Side-chain swaps in a minibinder against ribosome-binding factor A

The target was ribosome-binding factor A from Bacillota: MSIKQERLNQIIFKEVSEIIQFSLKDPNIGFVTITDVQVTNDYSYATIYVSFLGKQERNEAGIKALNHGKGFIRSELAKKLTIRKVPELLFKLDETLTKSRKIDAILQEIKKDDK

The starting design was a 94-residue minibinder: SRREREEEIARLRRELEELKAKIRAEFERVAASMSGEDRKLGKKYIRLLFNGSVQGADIEFVADVYAKLLGGSPRLKELIREYLEVARRIYELN

The two are predicted to dock like this:
């Protein structure tokens, strides 16, 4: 991966995180965190990996909502970038954190406390 | 006005950074008794928290989960709740 490609990954990570945190208005997304960004070698596409806090079916709904909103997110990103060609965005789940045994144990603990 | 809204957002963003610093400091206090591995993992969880969006989230639930991930301090839970409330206010004003 080139230095230019890595710098674009970092800019997209920062700017898309900001857009999702403070500009995207979709309550169906839930708590979501970007974990990684990978731009293709020709800069045509950016895959944005995200993690949700919740059960698998809730996370699947969140990823669908993000991908339905990707046009808005890309439009906002275009306002922040100095380049003319803004990559197309694709949101994918990063299941590494959501399949954590530690998180699963805590989620079950919180459920018991509600009783 | 737009100017007043932008000034309020700026104030809230400063408050957000202060809360991040307090959360880091409280985690370091709690982490003093943790293994190096657990401490490193806790720092990773803090980054995930600070990059996370609060829109549509149950703030109490998120604060409870992250406080437990970071060692279970009641002070951590309160600080995280405050952080998420400020982030929500910025989101609502923006």

The site on the target ran from a helix carrying Phe13, Glu18, Gln21 and Phe22, through a loop ending at Phe31, into a strand beginning with Val32 and Thr33. It also took in Leu53, Leu97 and a helix near the C-terminus bearing Ile103, Ile106 and Ile110. The binder laid the end of its second helix and the following loop across the middle of this surface. Its third helix met the target's C-terminal region, while its first and fourth helices flanked the target's Phe22.

Every structure and every effect on binding described here was computed, and none was measured. Each mutant carried a single swap and was compared with the running best, which at first was the starting design.

1. Gly52Ala added a methyl group in the binder's central loop, where glycine had made a backbone hydrogen bond to the target's Gln21. The swap was predicted to stabilize the complex, and the mutant became the running best. Alanine kept the hydrogen bond and settled against the target's Phe31 and Thr33, and the binder's Leu49 also reached Phe31. The methyl probably filled a small gap that glycine had left open.

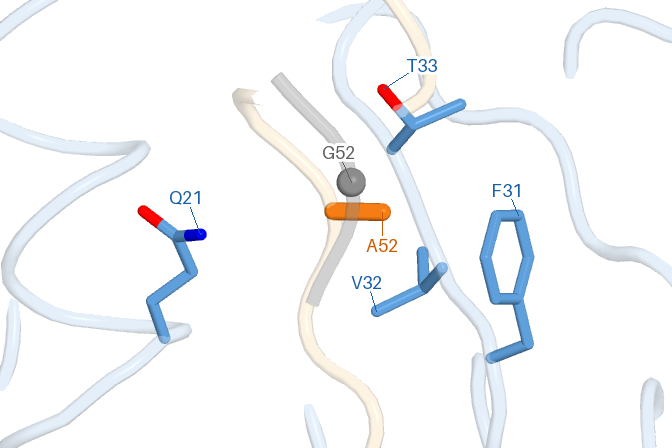
Gly52Ala beside Gln21, Phe31, Val32 and Thr33, with the old side chain in gray, the new one in orange and target residues in blue. Each close-up shows one of several predicted models, with close polar atoms joined by dashes; only those that persist from model to model count as bonds in the text.

2. In the same binder loop, Val54Phe replaced a valine that leaned on the target's Phe31. Predicted stability stayed about level, so the swap was set aside. Phenylalanine touched the same ring and found no further partner, which suggested that its extra surface went unused.

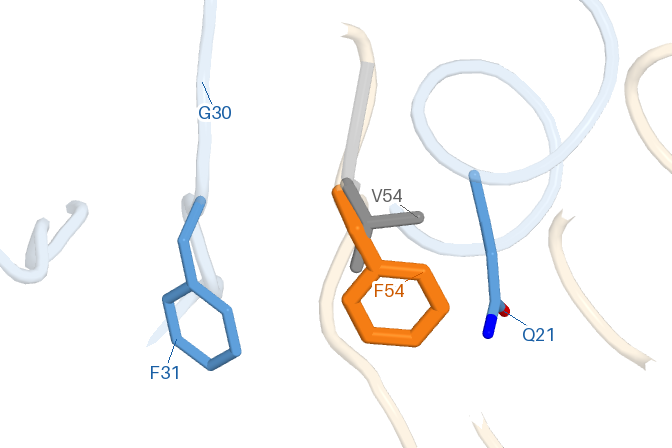
Val54Phe with the target's Gln21, Gly30 and Phe31.

3. Arg47, in the binder's second helix, only grazed the target's Phe13 before the swap Arg47His. The change was predicted to leave the complex about as stable as before and was not kept. Histidine did rest against Phe13, but this contact at the edge of the site apparently added little.

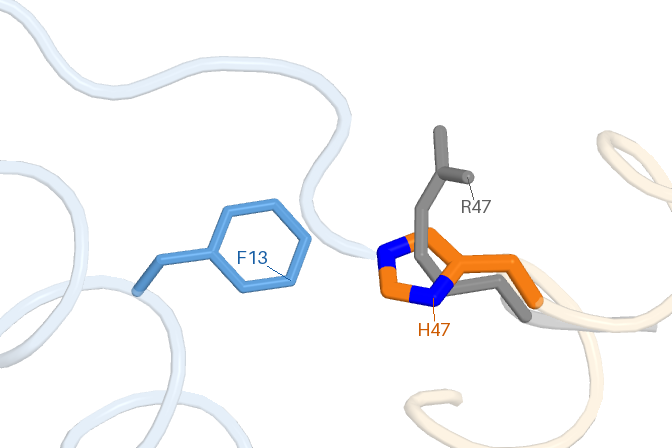
Arg47His next to the target's Phe13.

4. Leu48Lys put a charge into the binder's second helix. The leucine had lain against the target's Thr33, Thr35 and Leu97, with a backbone hydrogen bond to Thr33. This mutant was predicted to destabilize the complex and was dropped. Lysine held on to Thr33 but lost Thr35 and Leu97, likely because a slender, charged side chain covered the patch less well than a branched, nonpolar one.

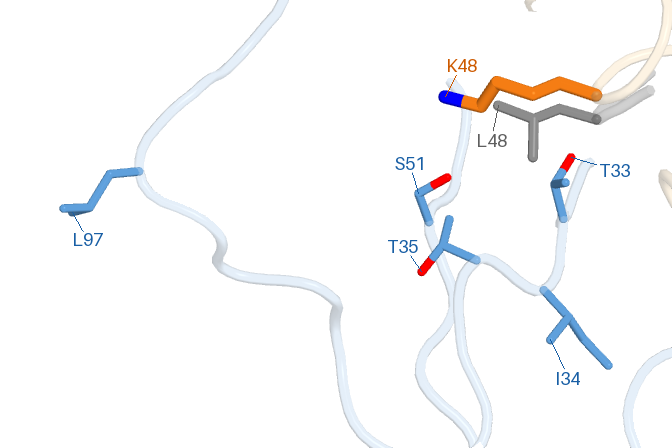
Leu48Lys among the target's Thr33, Thr35 and Leu97.

5. Tyr66Leu removed an aromatic ring from the binder's third helix, where it had touched the target's Phe31 and Leu53. No real change in stability was predicted, and tyrosine stayed. Leucine reached both of the same partners, so neither the ring nor its hydroxyl seemed essential.

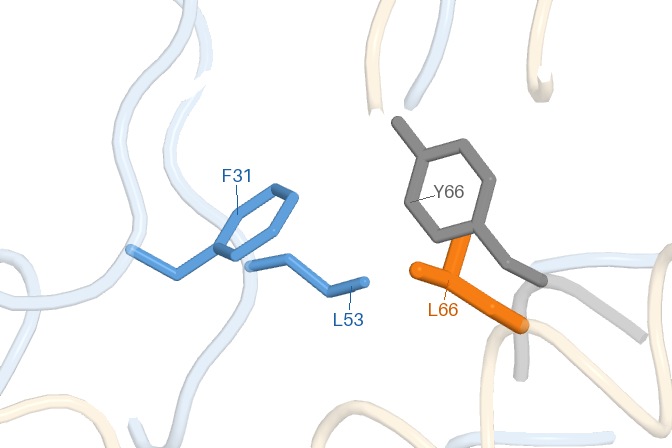
Tyr66Leu facing the target's Phe31 and Leu53.

6. In the binder's first helix, Arg13 formed a salt bridge with the target's Glu18 and lay against Phe22. Arg13Met was predicted to destabilize the complex, and it went no further. Methionine preserved the Phe22 contact but could not pair with the glutamate, pointing to the lost positive charge as a likely cause.

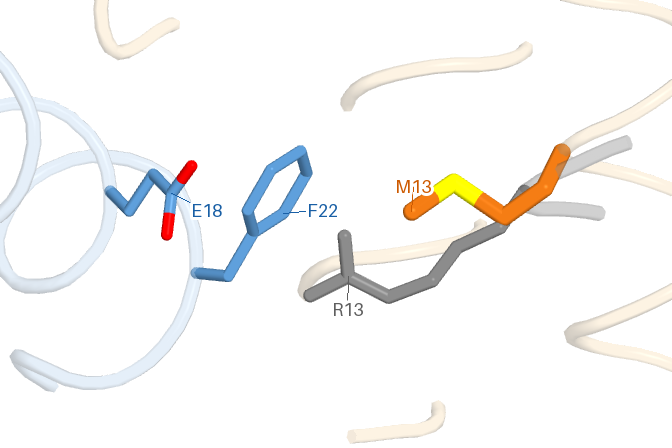
Arg13Met with the target's Glu18 and Phe22.

7. Val54Ile lengthened the binder's loop valine, a neighbor of the target's Phe31, by one carbon. The prediction was essentially unchanged, and the running best stood. Isoleucine simply took over the Phe31 contact. With valine, isoleucine and phenylalanine all faring alike, this position appeared indifferent to the size of its nonpolar side chain.

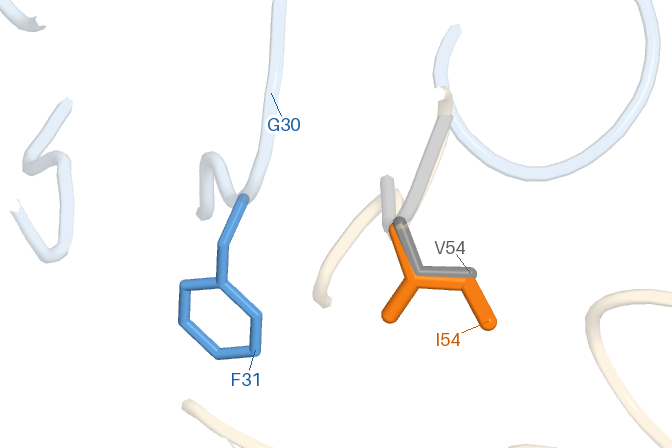
Val54Ile near the target's Gly30 and Phe31.

8. Ala52Asn placed an amide where the binder's alanine touched the target's Phe31 and Thr33 and bonded to Gln21 through its backbone. A large destabilization was predicted, and the mutant was discarded. Asparagine kept Gln21 and Phe31 but lost Thr33, and the backbone hydrogen bond from the binder's Phe50 to Gln21 also disappeared. The larger polar group probably fitted poorly and disturbed the nearby backbone.

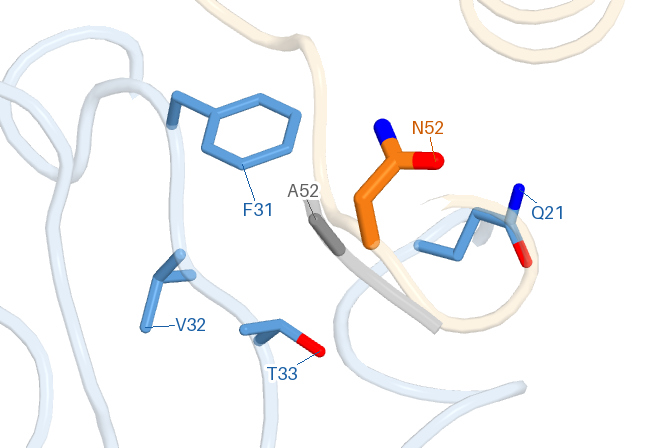
Ala52Asn surrounded by the target's Gln21, Phe31, Val32 and Thr33.

9. Ala52Glu tried a longer, acidic side chain at the same binder position, against the target's Gln21, Phe31 and Thr33. It was predicted to destabilize the complex, so alanine remained. Glutamate gained a hydrogen bond to the backbone of the target's Val32, and others formed nearby. However, it lost Thr33, while the binder's Leu49, Ser53 and Val62 each gave up a nonpolar partner. The new bonds seemingly could not pay for looser packing and a charge in a tight space.

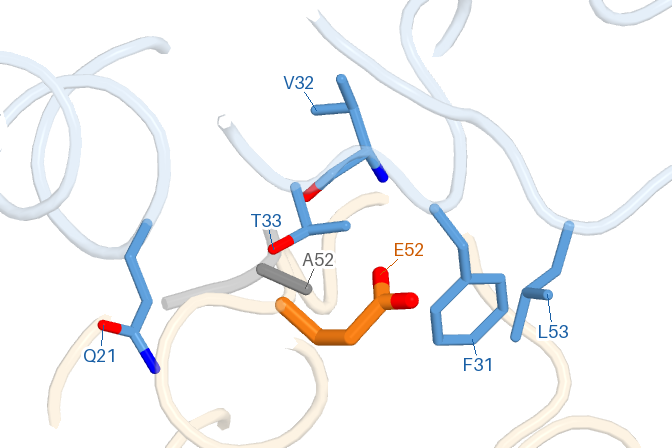
Ala52Glu with the target's Gln21, Phe31, Val32, Thr33 and Leu53.

10. Tyr45Ile altered a residue in the binder's second helix that just brushed the target's Leu97 and Lys102. The complex was predicted to be less stable, and the swap was rejected. Isoleucine made no lasting contact with the target, and the binder's Val62 slipped off the target's Leu53. Such light contacts hardly explained the loss, though tyrosine may have helped hold the binder's helices in place.

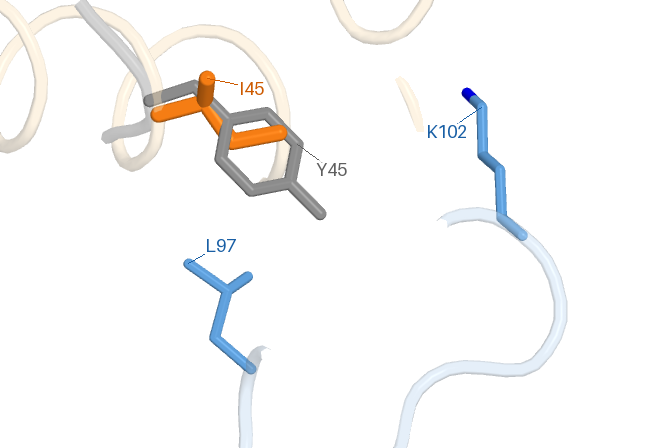
Tyr45Ile near the target's Leu97 and Lys102.

11. Ser53, in the binder's central loop, sat against the target's Ile20 and shared a backbone-to-backbone hydrogen bond with Val32. Ser53Ile was predicted to destabilize the complex severely and was abandoned. Isoleucine retained both interactions and added packing with the target's Gln21 and Val32. Around it, though, the binder's Phe50 lost its bond to Gln21, Ala52 left Thr33, and Phe61 left the target's Leu53. The branched side chain probably wedged the surfaces apart.

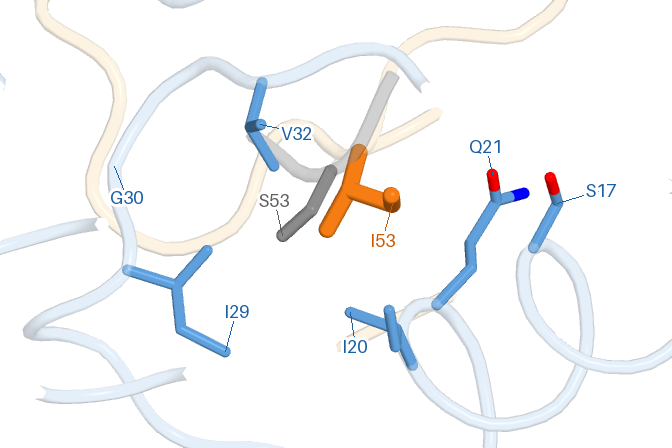
Ser53Ile among the target's Ser17, Ile20, Gln21, Gly30 and Val32.

12. Tyr66Val shrank the binder side chain that met the target's Phe31 and Leu53. Its predicted effect was about neutral, and it was not carried forward. Valine lost Phe31 and only skimmed Leu53, implying that position 66 contributed less than its contacts suggested, perhaps because other binder residues covered the same patch.

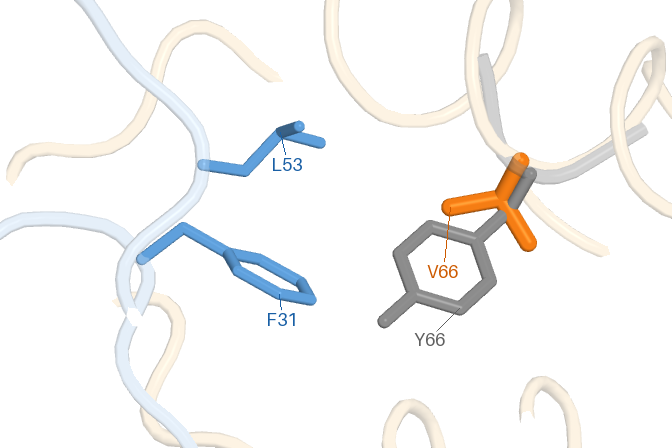
Tyr66Val opposite the target's Phe31 and Leu53.

13. Tyr91Phe took the hydroxyl off a tyrosine in the binder's fourth helix that rested on the target's Lys25. Predicted stability barely moved, leaving the running best in place. Phenylalanine lay against both Lys25 and the target's Phe22, so the hydroxyl appeared dispensable.

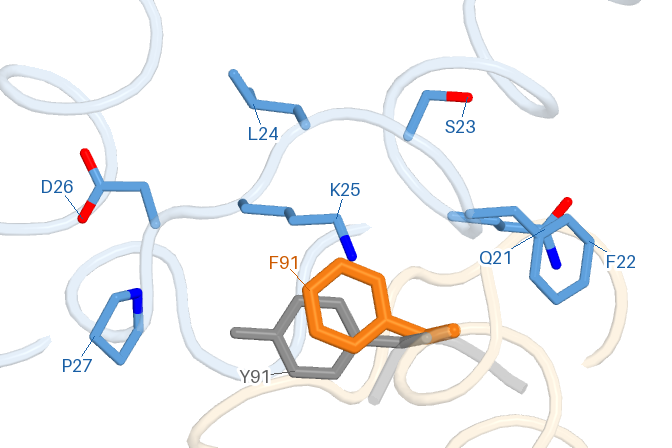
Tyr91Phe along the target's Phe22, Ser23 and Lys25.

14. At the binder's C-terminus, Asn94Gln extended an amide that had hydrogen-bonded to the backbone of the target's Phe22. The swap was predicted neither to stabilize nor to destabilize the complex appreciably, and asparagine was retained. Glutamine exchanged the bond for packing against Phe22, which looked like an even trade at a probably flexible chain end.

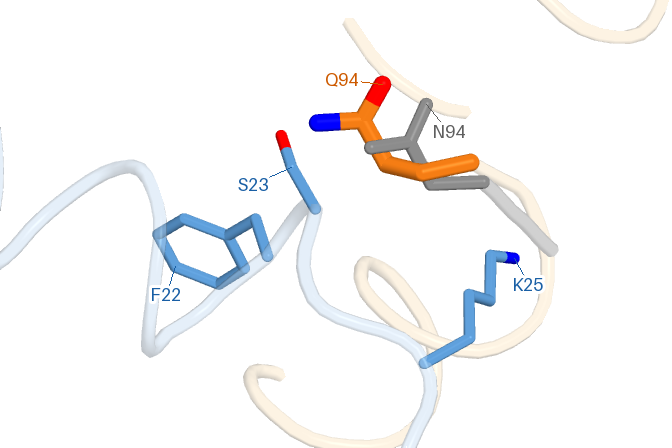
Asn94Gln beside the target's Phe22, Ser23 and Lys25.

15. Arg13Ala cut back the binder arginine that paired with the target's Glu18 and touched Phe22. Destabilization was predicted, and the mutant was passed over. Alanine was too short to hold either partner. Since methionine had kept Phe22 and still fared worse than arginine, the missing charge was the plausible common factor.

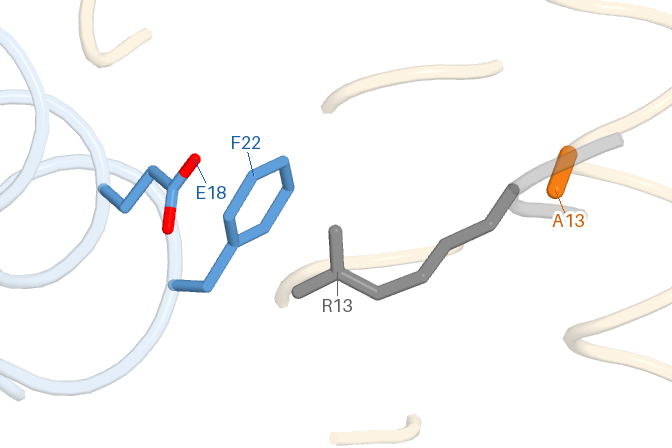
Arg13Ala across from the target's Glu18 and Phe22.

16. Lys68Glu reversed a charge in the binder's third helix, where lysine had lain along the target's Ile106, Glu109 and Ile110. This swap was predicted to stabilize the complex, and it joined Gly52Ala in the running best. Glutamate kept only Ile106, while the binder's Leu69 gained a backbone hydrogen bond to the target's Lys102 and its Gln55 reached Ile29. The contacts did not explain the gain well: glutamate formed no salt bridge, and the Leu69 bond had also appeared in neutral mutants.

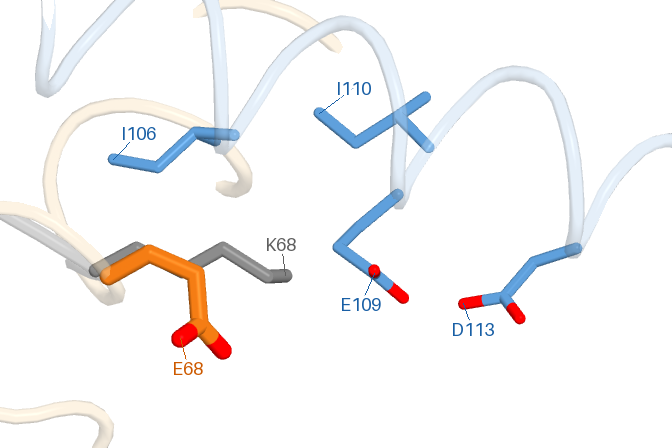
Lys68Glu against the target's Ile106, Glu109, Ile110 and Asp113.

17. Arg13Lys substituted another basic residue for the binder arginine engaged with the target's Glu18 and Phe22. The complex was predicted to be about equally stable, and arginine stayed. Lysine made no steady contact with the target, yet avoided the penalty seen with methionine and alanine. A positive charge near Glu18 may therefore have mattered more than a fixed salt bridge.

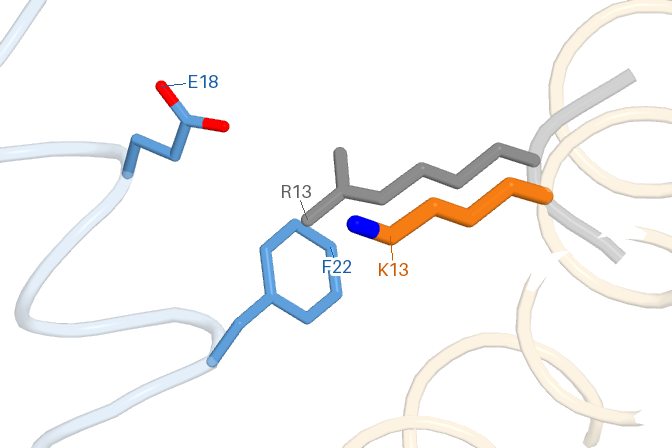
Arg13Lys with the target's Glu18 and Phe22.

18. Tyr91Leu changed the binder tyrosine that, in the current running best, touched the target's Phe22 and Lys25 and made a hydrogen bond with Lys25 involving the backbone. The prediction was a more stable complex, making this mutant the running best. Leucine left Lys25 and nestled against the target's Phe22 and Ser23. The binder's Leu16 also reached Phe22, and its Gln55 shifted from Ile20 and Ile29 toward Lys25 and Asp26. Because phenylalanine had been neutral here, the gain probably came from leucine's more compact shape allowing a closer fit.

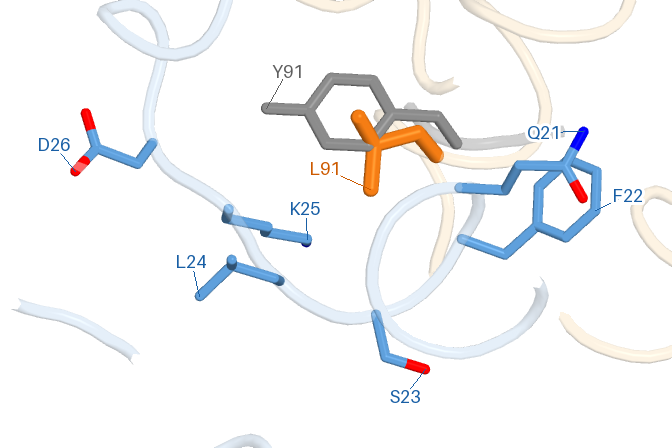
Tyr91Leu beside the target's Phe22, Ser23 and Lys25.

19. Gln55Lys replaced a binder loop glutamine whose side chain hydrogen-bonded to the backbone of the target's Leu24 and Asp26. It had also lain along Lys25, Asp26 and Pro27, and its backbone bonded to that of Gly30. The swap was predicted to destabilize the complex and was not adopted. Lysine kept Lys25, Pro27 and Gly30 but lost both side-chain bonds, and the binder's Val54 came off the target's Phe31. An amide can both donate and accept hydrogen bonds, which likely suited this exposed backbone better than lysine's donor-only tip.

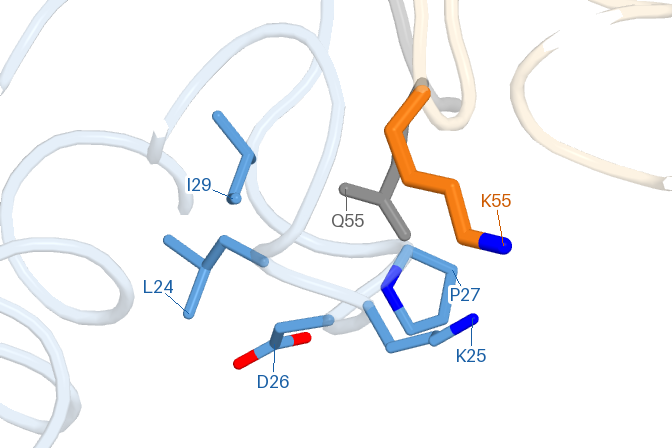
Gln55Lys with the target's Leu24, Lys25, Asp26 and Pro27.

The best design overall combined Gly52Ala, Lys68Glu and Tyr91Leu, and was predicted, with a confidently modelled interface, to form a far more stable complex than the starting design: SRREREEEIARLRRELEELKAKIRAEFERVAASMSGEDRKLGKKYIRLLFNASVQGADIEFVADVYAELLGGSPRLKELIREYLEVARRILELN

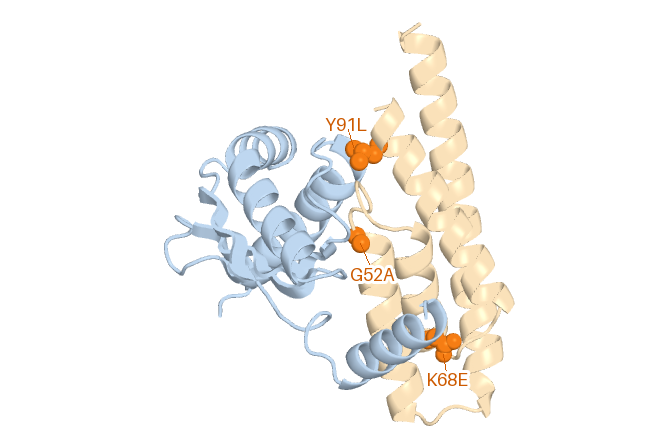
The whole final complex, with the target in pale blue, the binder in pale orange and the side chains that differ from the start as orange spheres.

For this target, the predictions favored a close-fitting central loop that made backbone hydrogen bonds to the target's Gln21, Gly30 and Val32. Binder position 52 did best with alanine against Phe31 and Thr33, and position 53 with serine rather than isoleucine. Glutamine at 55 suited the backbone of the target's Leu24 and Asp26. Just before the loop, leucine was preferred at 48, over the target's Thr33, and tyrosine at 45, near Leu97.

Around the target's Phe22, the predictions favored leucine over an aromatic ring at binder position 91, along with a positive charge at 13, near Glu18. On the other side, the binder's Phe61, Val62, Val65 and Leu69 supplied nonpolar cover for the target's Leu53 and C-terminal helix, though they were never varied. Glutamate outperformed lysine at binder position 68 for unclear reasons, and positions 47, 54, 66 and 94 tolerated the swaps tried.

The changes to avoid, by these predictions, were larger side chains at binder positions 52 and 53, lysine at 48 or 55, isoleucine at 45 and an uncharged residue at 13. Extra contacts at the swapped residue were a poor guide whenever they came at the expense of the surrounding fit.